Minibinder edits against catabolite control protein A

A phenylalanine on a loop of bacterial catabolite control protein A marks this binding site, lying between an acidic helix and a patch of largely aliphatic strands. The structures described here were computed, and the effect of each edit was inferred from them rather than measured.

Target sequence: MAATIYDIAKLAGVSKSTVSRVLNKQTNISEEAHKKVLQAIKELDYQPSKLARALTSSGFDAIMVISNRSTKTTSGNPYFSEIIHSISVEAERENFDLILQTAKNSEDELQKCLTKIQQKMIKGIIMLSSPADETFFDKIDAYNIPIVVTGKVEGAYQNIYSVDTDNFGDSYALTEFLIQSGHKKNSLYPRSTRLSCLR

Starting binder, 76 residues: MSLSARGLNRLLSSGNRRIADVFLRIALAIMFLQFGDVEEMDRFFESLDEELPPSRRRRFRRMYRSVRDRFERRRR

The binder's second helix laid Ile19, Val22, Phe23, Ile26 and Ile30 along a hydrophobic surface that included target Phe96, Ile63, Ile126 and Val148. Binder Arg18, Arg25, Arg70 and Arg74 paired with surrounding acids, and the first helix reached target Tyr161.

F23M, in the second helix, was predicted to bind more tightly than the start. Methionine kept the ring's contacts with target Ile63, Gly124, Ile126, Pro146 and Val148, trading Ile125 for Ile147. The binder shifted, bringing its Ala27 onto target Val148 and its Met31 onto Val163, so the flexible side chain probably let the helix settle better. This mutant became the current lead.

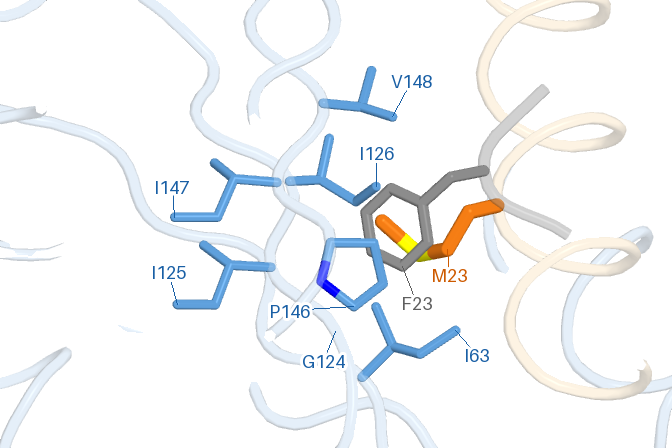
F23M, with the old side chain gray, the new one orange, and target residues including Ile63, Ile126 and Val148 blue. Here and below, any dashes link polar atoms that lie close in one sampled model; a bond that most other predictions lack is treated as absent in the text.

L11Y+D37E behaved as a weaker binder in the prediction and was dropped. In the first helix, Leu11 had rested on target Tyr161, whereas tyrosine met Pro146 instead. Binder Arg10 also lost its hydrogen bonds to the backbone of target Tyr157 and Gln158. Loop position 37 had no steady contact either way, so disruption of the first helix's seating seemed the likelier cause.

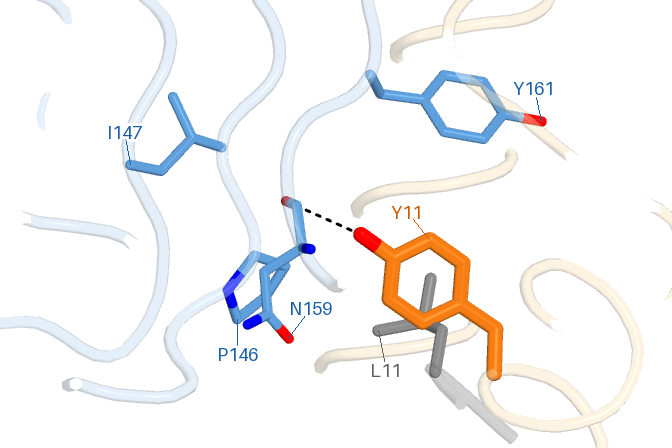
L11Y with target Pro146, Ile147, Asn159 and Tyr161.

M1P+V22A+E40Y looked like a gain in predicted binding and became the current lead. In the second helix, Ala22 kept valine's contacts with target Glu94 and Phe96 but gave up Ile63 and Ala91, while binder Ile19 moved from Pro146 to Ile63. The smaller side chain may have made room. Position 1 only grazed the target and position 40 had no steady contact, but no edit was isolated.

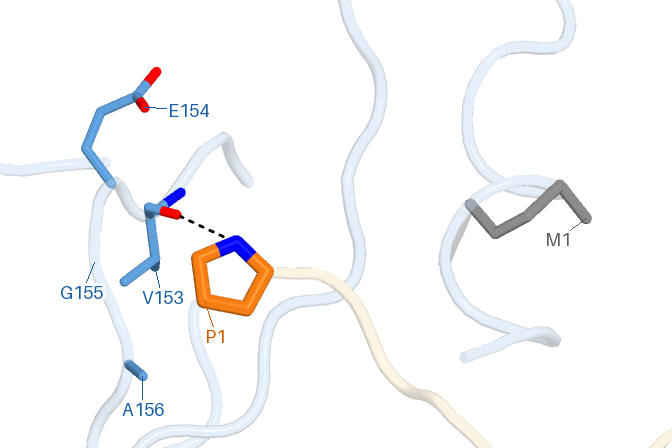
M1P, with the old binder overlaid on the new pose, and target Val153, Glu154, Gly155 and Ala156.

R10S+M23F+I30L was a predicted setback and was discarded. Serine lost arginine's hydrogen bonds to the backbone of target Tyr157 and Gln158, and Leu30 left Thr150 and Val163 for Ile87. With phenylalanine restored, binder Ala27 came off target Val148 again, consistent with the ring holding the helix away, though any of the edits could have contributed.

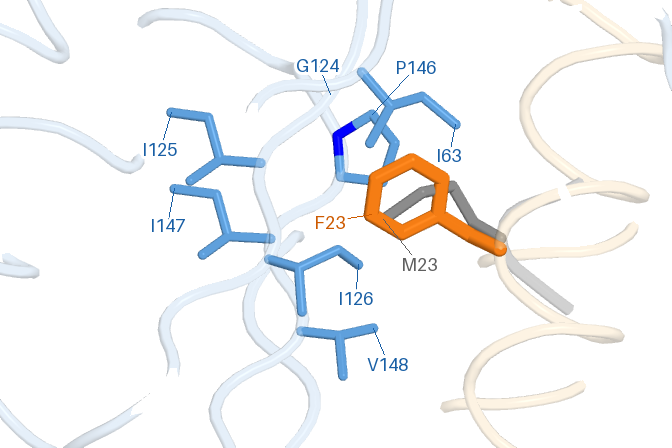
M23F with target Ile63, Ile126, Pro146 and Val148.

With L33F+L48N in place, predicted binding matched the current lead, which was retained. Near the end of the second helix, Phe33 added target Tyr79 to leucine's contacts with Glu82 and Ile83, without evident benefit. Position 48, in the third helix, made no steady contact.

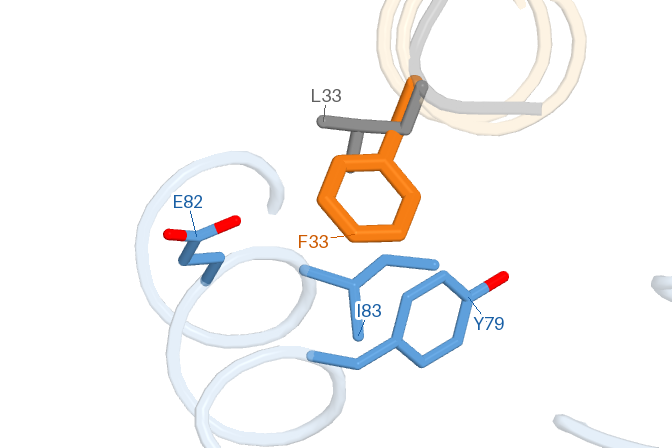
L33F, with the old binder overlaid on the new pose, and target Tyr79, Glu82 and Ile83.

R18H+A27G+A29S diminished predicted binding and was rejected. His18 stayed on target Phe96 and hydrogen-bonded to Glu94, but lost arginine's salt bridge to Asp61 and its bond to the Asn95 backbone. Gly27 gave up target Val148, and glycine also tends to destabilize helices. Either loss could have mattered, while position 29 made only glancing contact throughout.

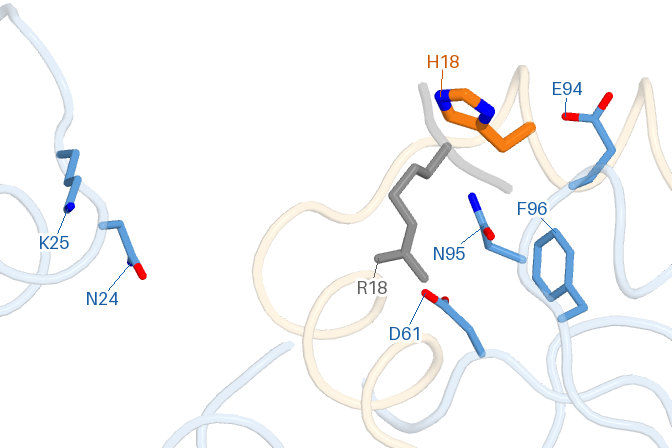
R18H with target Asp61, Glu94, Asn95 and Phe96.

R25G+F44E was predicted to be on par with the current lead and was not kept. Glycine removed the second helix's salt bridges to target Glu90 and Glu94, but also a positive charge close to Arg93, so lost attraction and relieved repulsion may have offset each other. Position 44, in the third helix, had no steady contact.

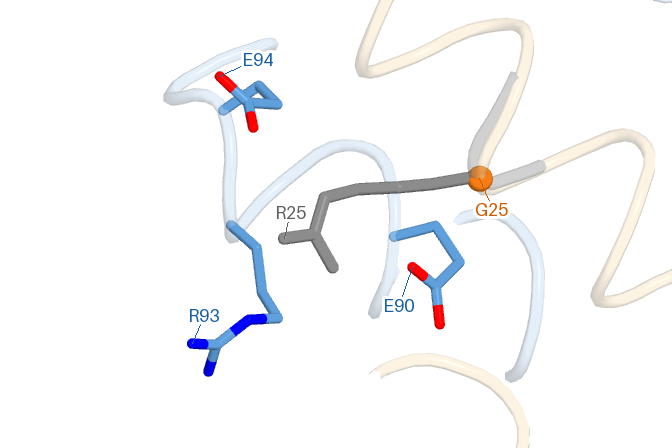
R25G with target Glu90, Arg93 and Glu94.

P1A+Q34V+R70M behaved as an equivalent binder in the model, leaving the lead unchanged. Ala1 gained a backbone hydrogen bond to target Ser162, and Val34 kept Thr165 but lost Phe168. In the fourth helix, Met70 stayed on target Val89 while shedding both the Glu90 salt bridge and the like charge near Arg93, perhaps another even trade.

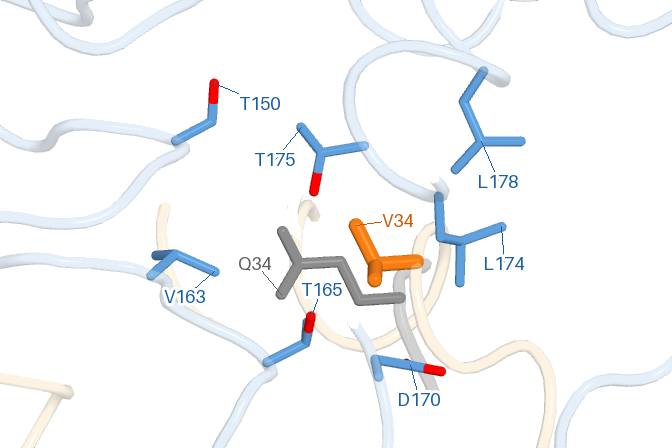
Q34V with target residues including Thr150, Val163 and Thr165.

L3I+F35L+Y40W made no real difference to predicted binding and was set aside. Near the N-terminus, Ile3 lost leucine's backbone hydrogen bond with target Ser162. Position 35 lost a faint contact with target Tyr189, and position 40 still had no steady partner, suggesting that all three were peripheral.

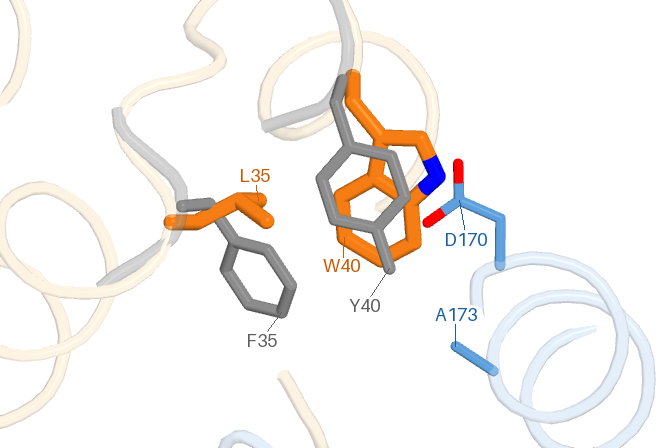
Y40W and F35L, with the old binder overlaid on the new pose, and target Asp170 and Ala173.

L33M+R70K was likely a wash for predicted binding, so the lead stood. Met33 kept target Glu82 but lost Ile83. Lys70 preserved arginine's packing on Val89, its salt bridge to Glu90 and its unfavorable proximity to Arg93, leaving the charge pattern intact.

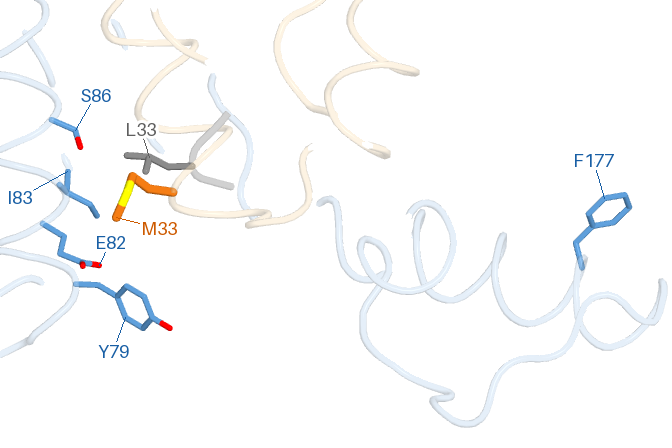
L33M with target Tyr79, Glu82, Ile83 and Ser86.

With L33I alone, the binder was predicted to match the current lead and did not replace it. Isoleucine added target Tyr79 to Glu82 and Ile83, as phenylalanine had. Hydrophobic shape seemed to matter little at this partly polar edge.

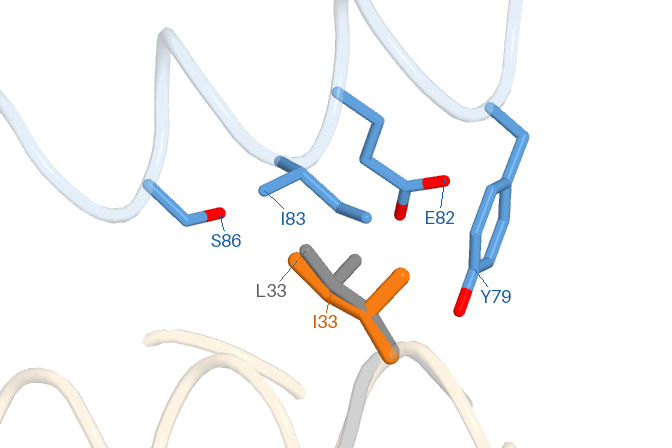
L33I, with the old binder overlaid on the new pose, and target Tyr79, Glu82, Ile83 and Ser86.

A29R+F44K+R75E left predicted binding about the same and was not adopted. Where alanine had only brushed the target helix, Arg29 hydrogen-bonded to Ser86 and formed a salt bridge with Glu90. However, binder Leu33 came off target Glu82, and binder Arg74 lost His85 and Ser86, possibly cancelling the gain. Positions 44 and 75 had no steady contacts.

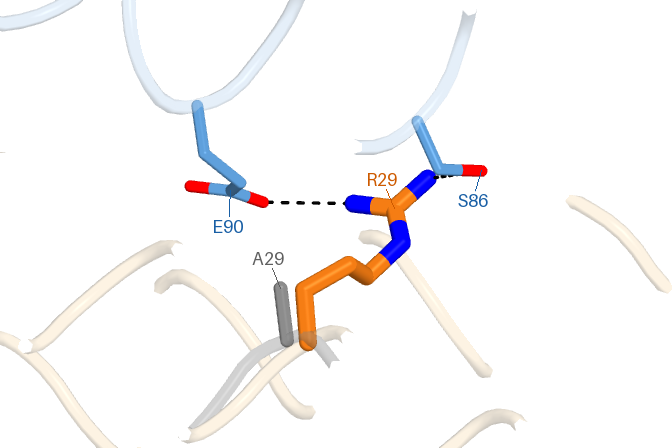
A29R with target Ser86 and Glu90.

F35M+Y40G was predicted to bind about as well as the current lead, which stayed. Methionine lost the slight touch on target Tyr189, and position 40 remained without a steady partner. The tyrosine carried there thus appeared dispensable.

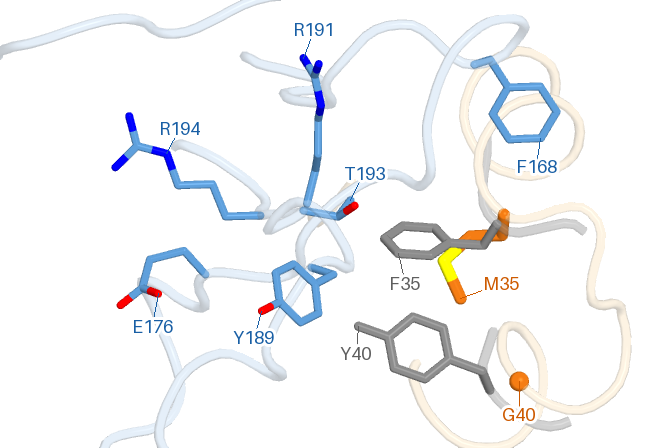
F35M and Y40G with target residues including Phe168, Tyr189 and Arg191.

G7D+L33K behaved as an improved binder in the prediction and became the current lead. In the first helix, Asp7 packed on target Tyr161, which glycine had hardly reached, and binder Arg10 joined it. Lys33 gave up target Ile83 but formed a salt bridge with Glu82, something the hydrophobic residues tried there could not do. Both changes made chemical sense, and their shares could not be separated.

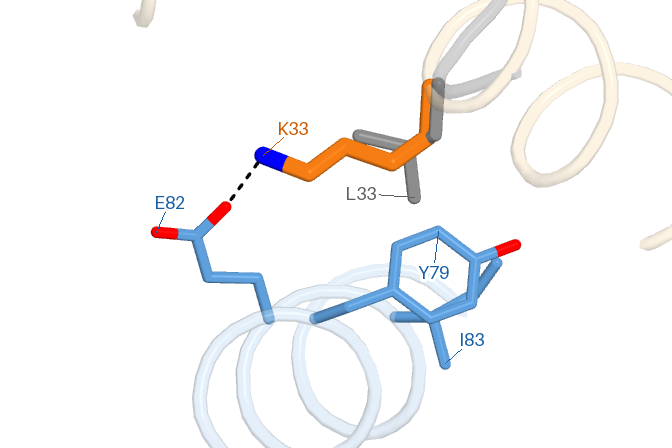
L33K, with the old binder overlaid on the new pose, and target Tyr79, Glu82 and Ile83.

S66Q was a non-event for predicted binding and was not carried forward. Both serine and the longer glutamine only skimmed target Arg93 from the fourth helix, apparently too distant to form a useful interaction.

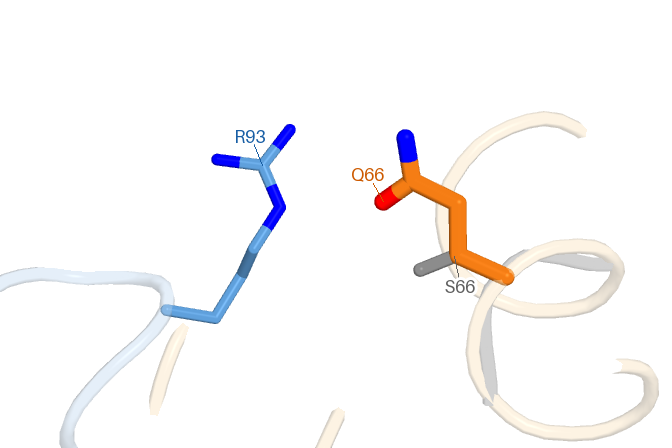
S66Q, with the old binder overlaid on the new pose, and target Arg93.

I19L+I30L+F35M was predicted to be a wash, and the lead held. Leu19 added target Pro146 to Ile63, Phe96 and Lys123. Leu30 kept Ile87 and Thr150 but lost Ile83 and Val163, while position 35 had no steady contact. This tolerance suggested that I30L alone did not explain the earlier setback.

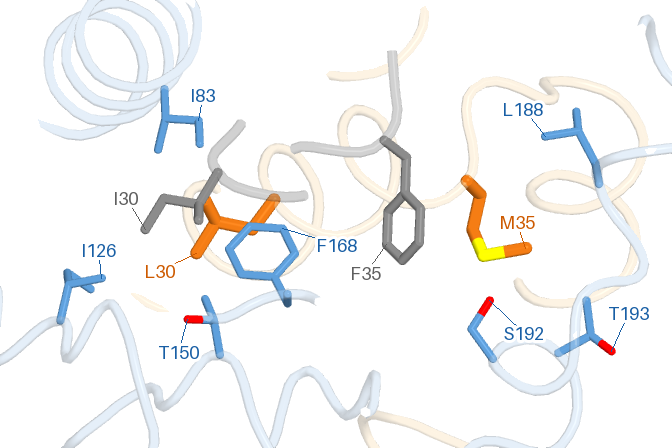
I30L and F35M with target residues including Ile83, Ile126, Thr150 and Phe168.

With M23Q+A29V+R74Q in place, the binder was predicted to underperform the current lead and was dropped. Gln23 hydrogen-bonded to the backbone of target Ile125 and Pro146 but lost Ile63, Gly124 and Ile147, and binder Ala27 left Val148. Burying an amide among hydrophobic side chains plausibly cost more than those bonds returned. The other edits clouded this reading, since Val29 gained packing on target Ser86, Ile87 and Glu90, and Gln74 traded His85 for a hydrogen bond to Ser86.

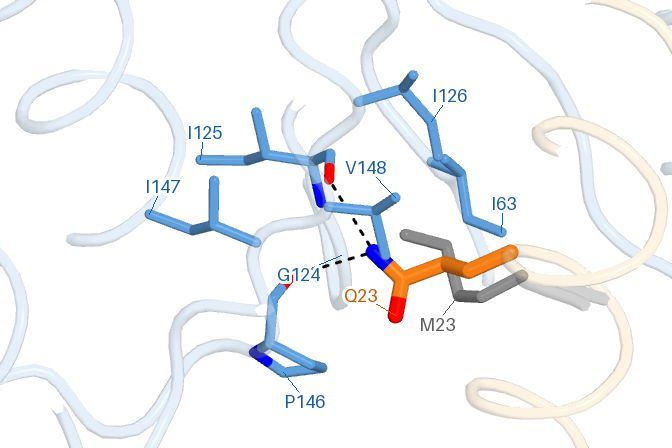
M23Q with target Ile63, Ile125, Ile126, Pro146 and Val148.

L3F left predicted binding essentially unaffected and was not kept. Where leucine had made only light contact, phenylalanine packed on target Tyr161 and formed a backbone hydrogen bond with Ser162. The added contacts did not explain the flat result.

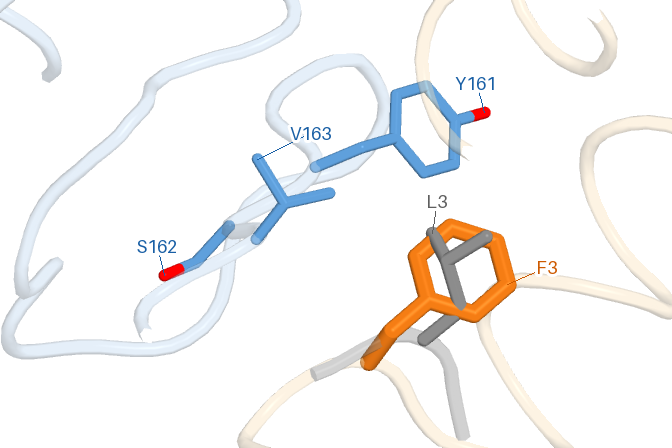
L3F, with the old binder overlaid on the new pose, and target Tyr161, Ser162 and Val163.

The best design carried M1P+G7D+V22A+F23M+L33K+E40Y. It was predicted to bind far better than the start, with a confidently modelled interface.

Final sequence: PSLSARDLNRLLSSGNRRIADAMLRIALAIMFKQFGDVEYMDRFFESLDEELPPSRRRRFRRMYRSVRDRFERRRR

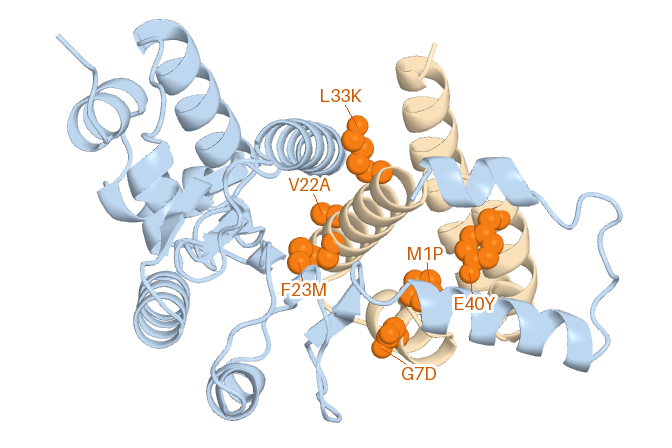
The final complex, with the target pale blue, the binder pale orange and side chains that differ from the start as orange spheres.

Overall, the predictions favored a closely seated second helix, with aliphatic side chains at binder positions 19, 26 and 30 and a flexible methionine at 23 against target Ile63, Ile126 and Val148. F23M was the only gain traced to a single edit. Alanines at binder positions 22 and 27 accompanied that fit.

Around this core, the favored design placed Arg18 by target Asp61, Lys33 by Glu82, and Asp7, Arg10 and Leu11 against Tyr161, though the evidence for these choices came from combined edits. Arginines at binder positions 25 and 70 appeared replaceable, perhaps because target Arg93 sat among their acidic partners, and edits at 3, 35, 40, 44 and 66 offered little. The predictions argued against phenylalanine at binder position 23 and, less directly, against glutamine there, tyrosine at 11, glycine at 27, or giving up Arg10 or Arg18.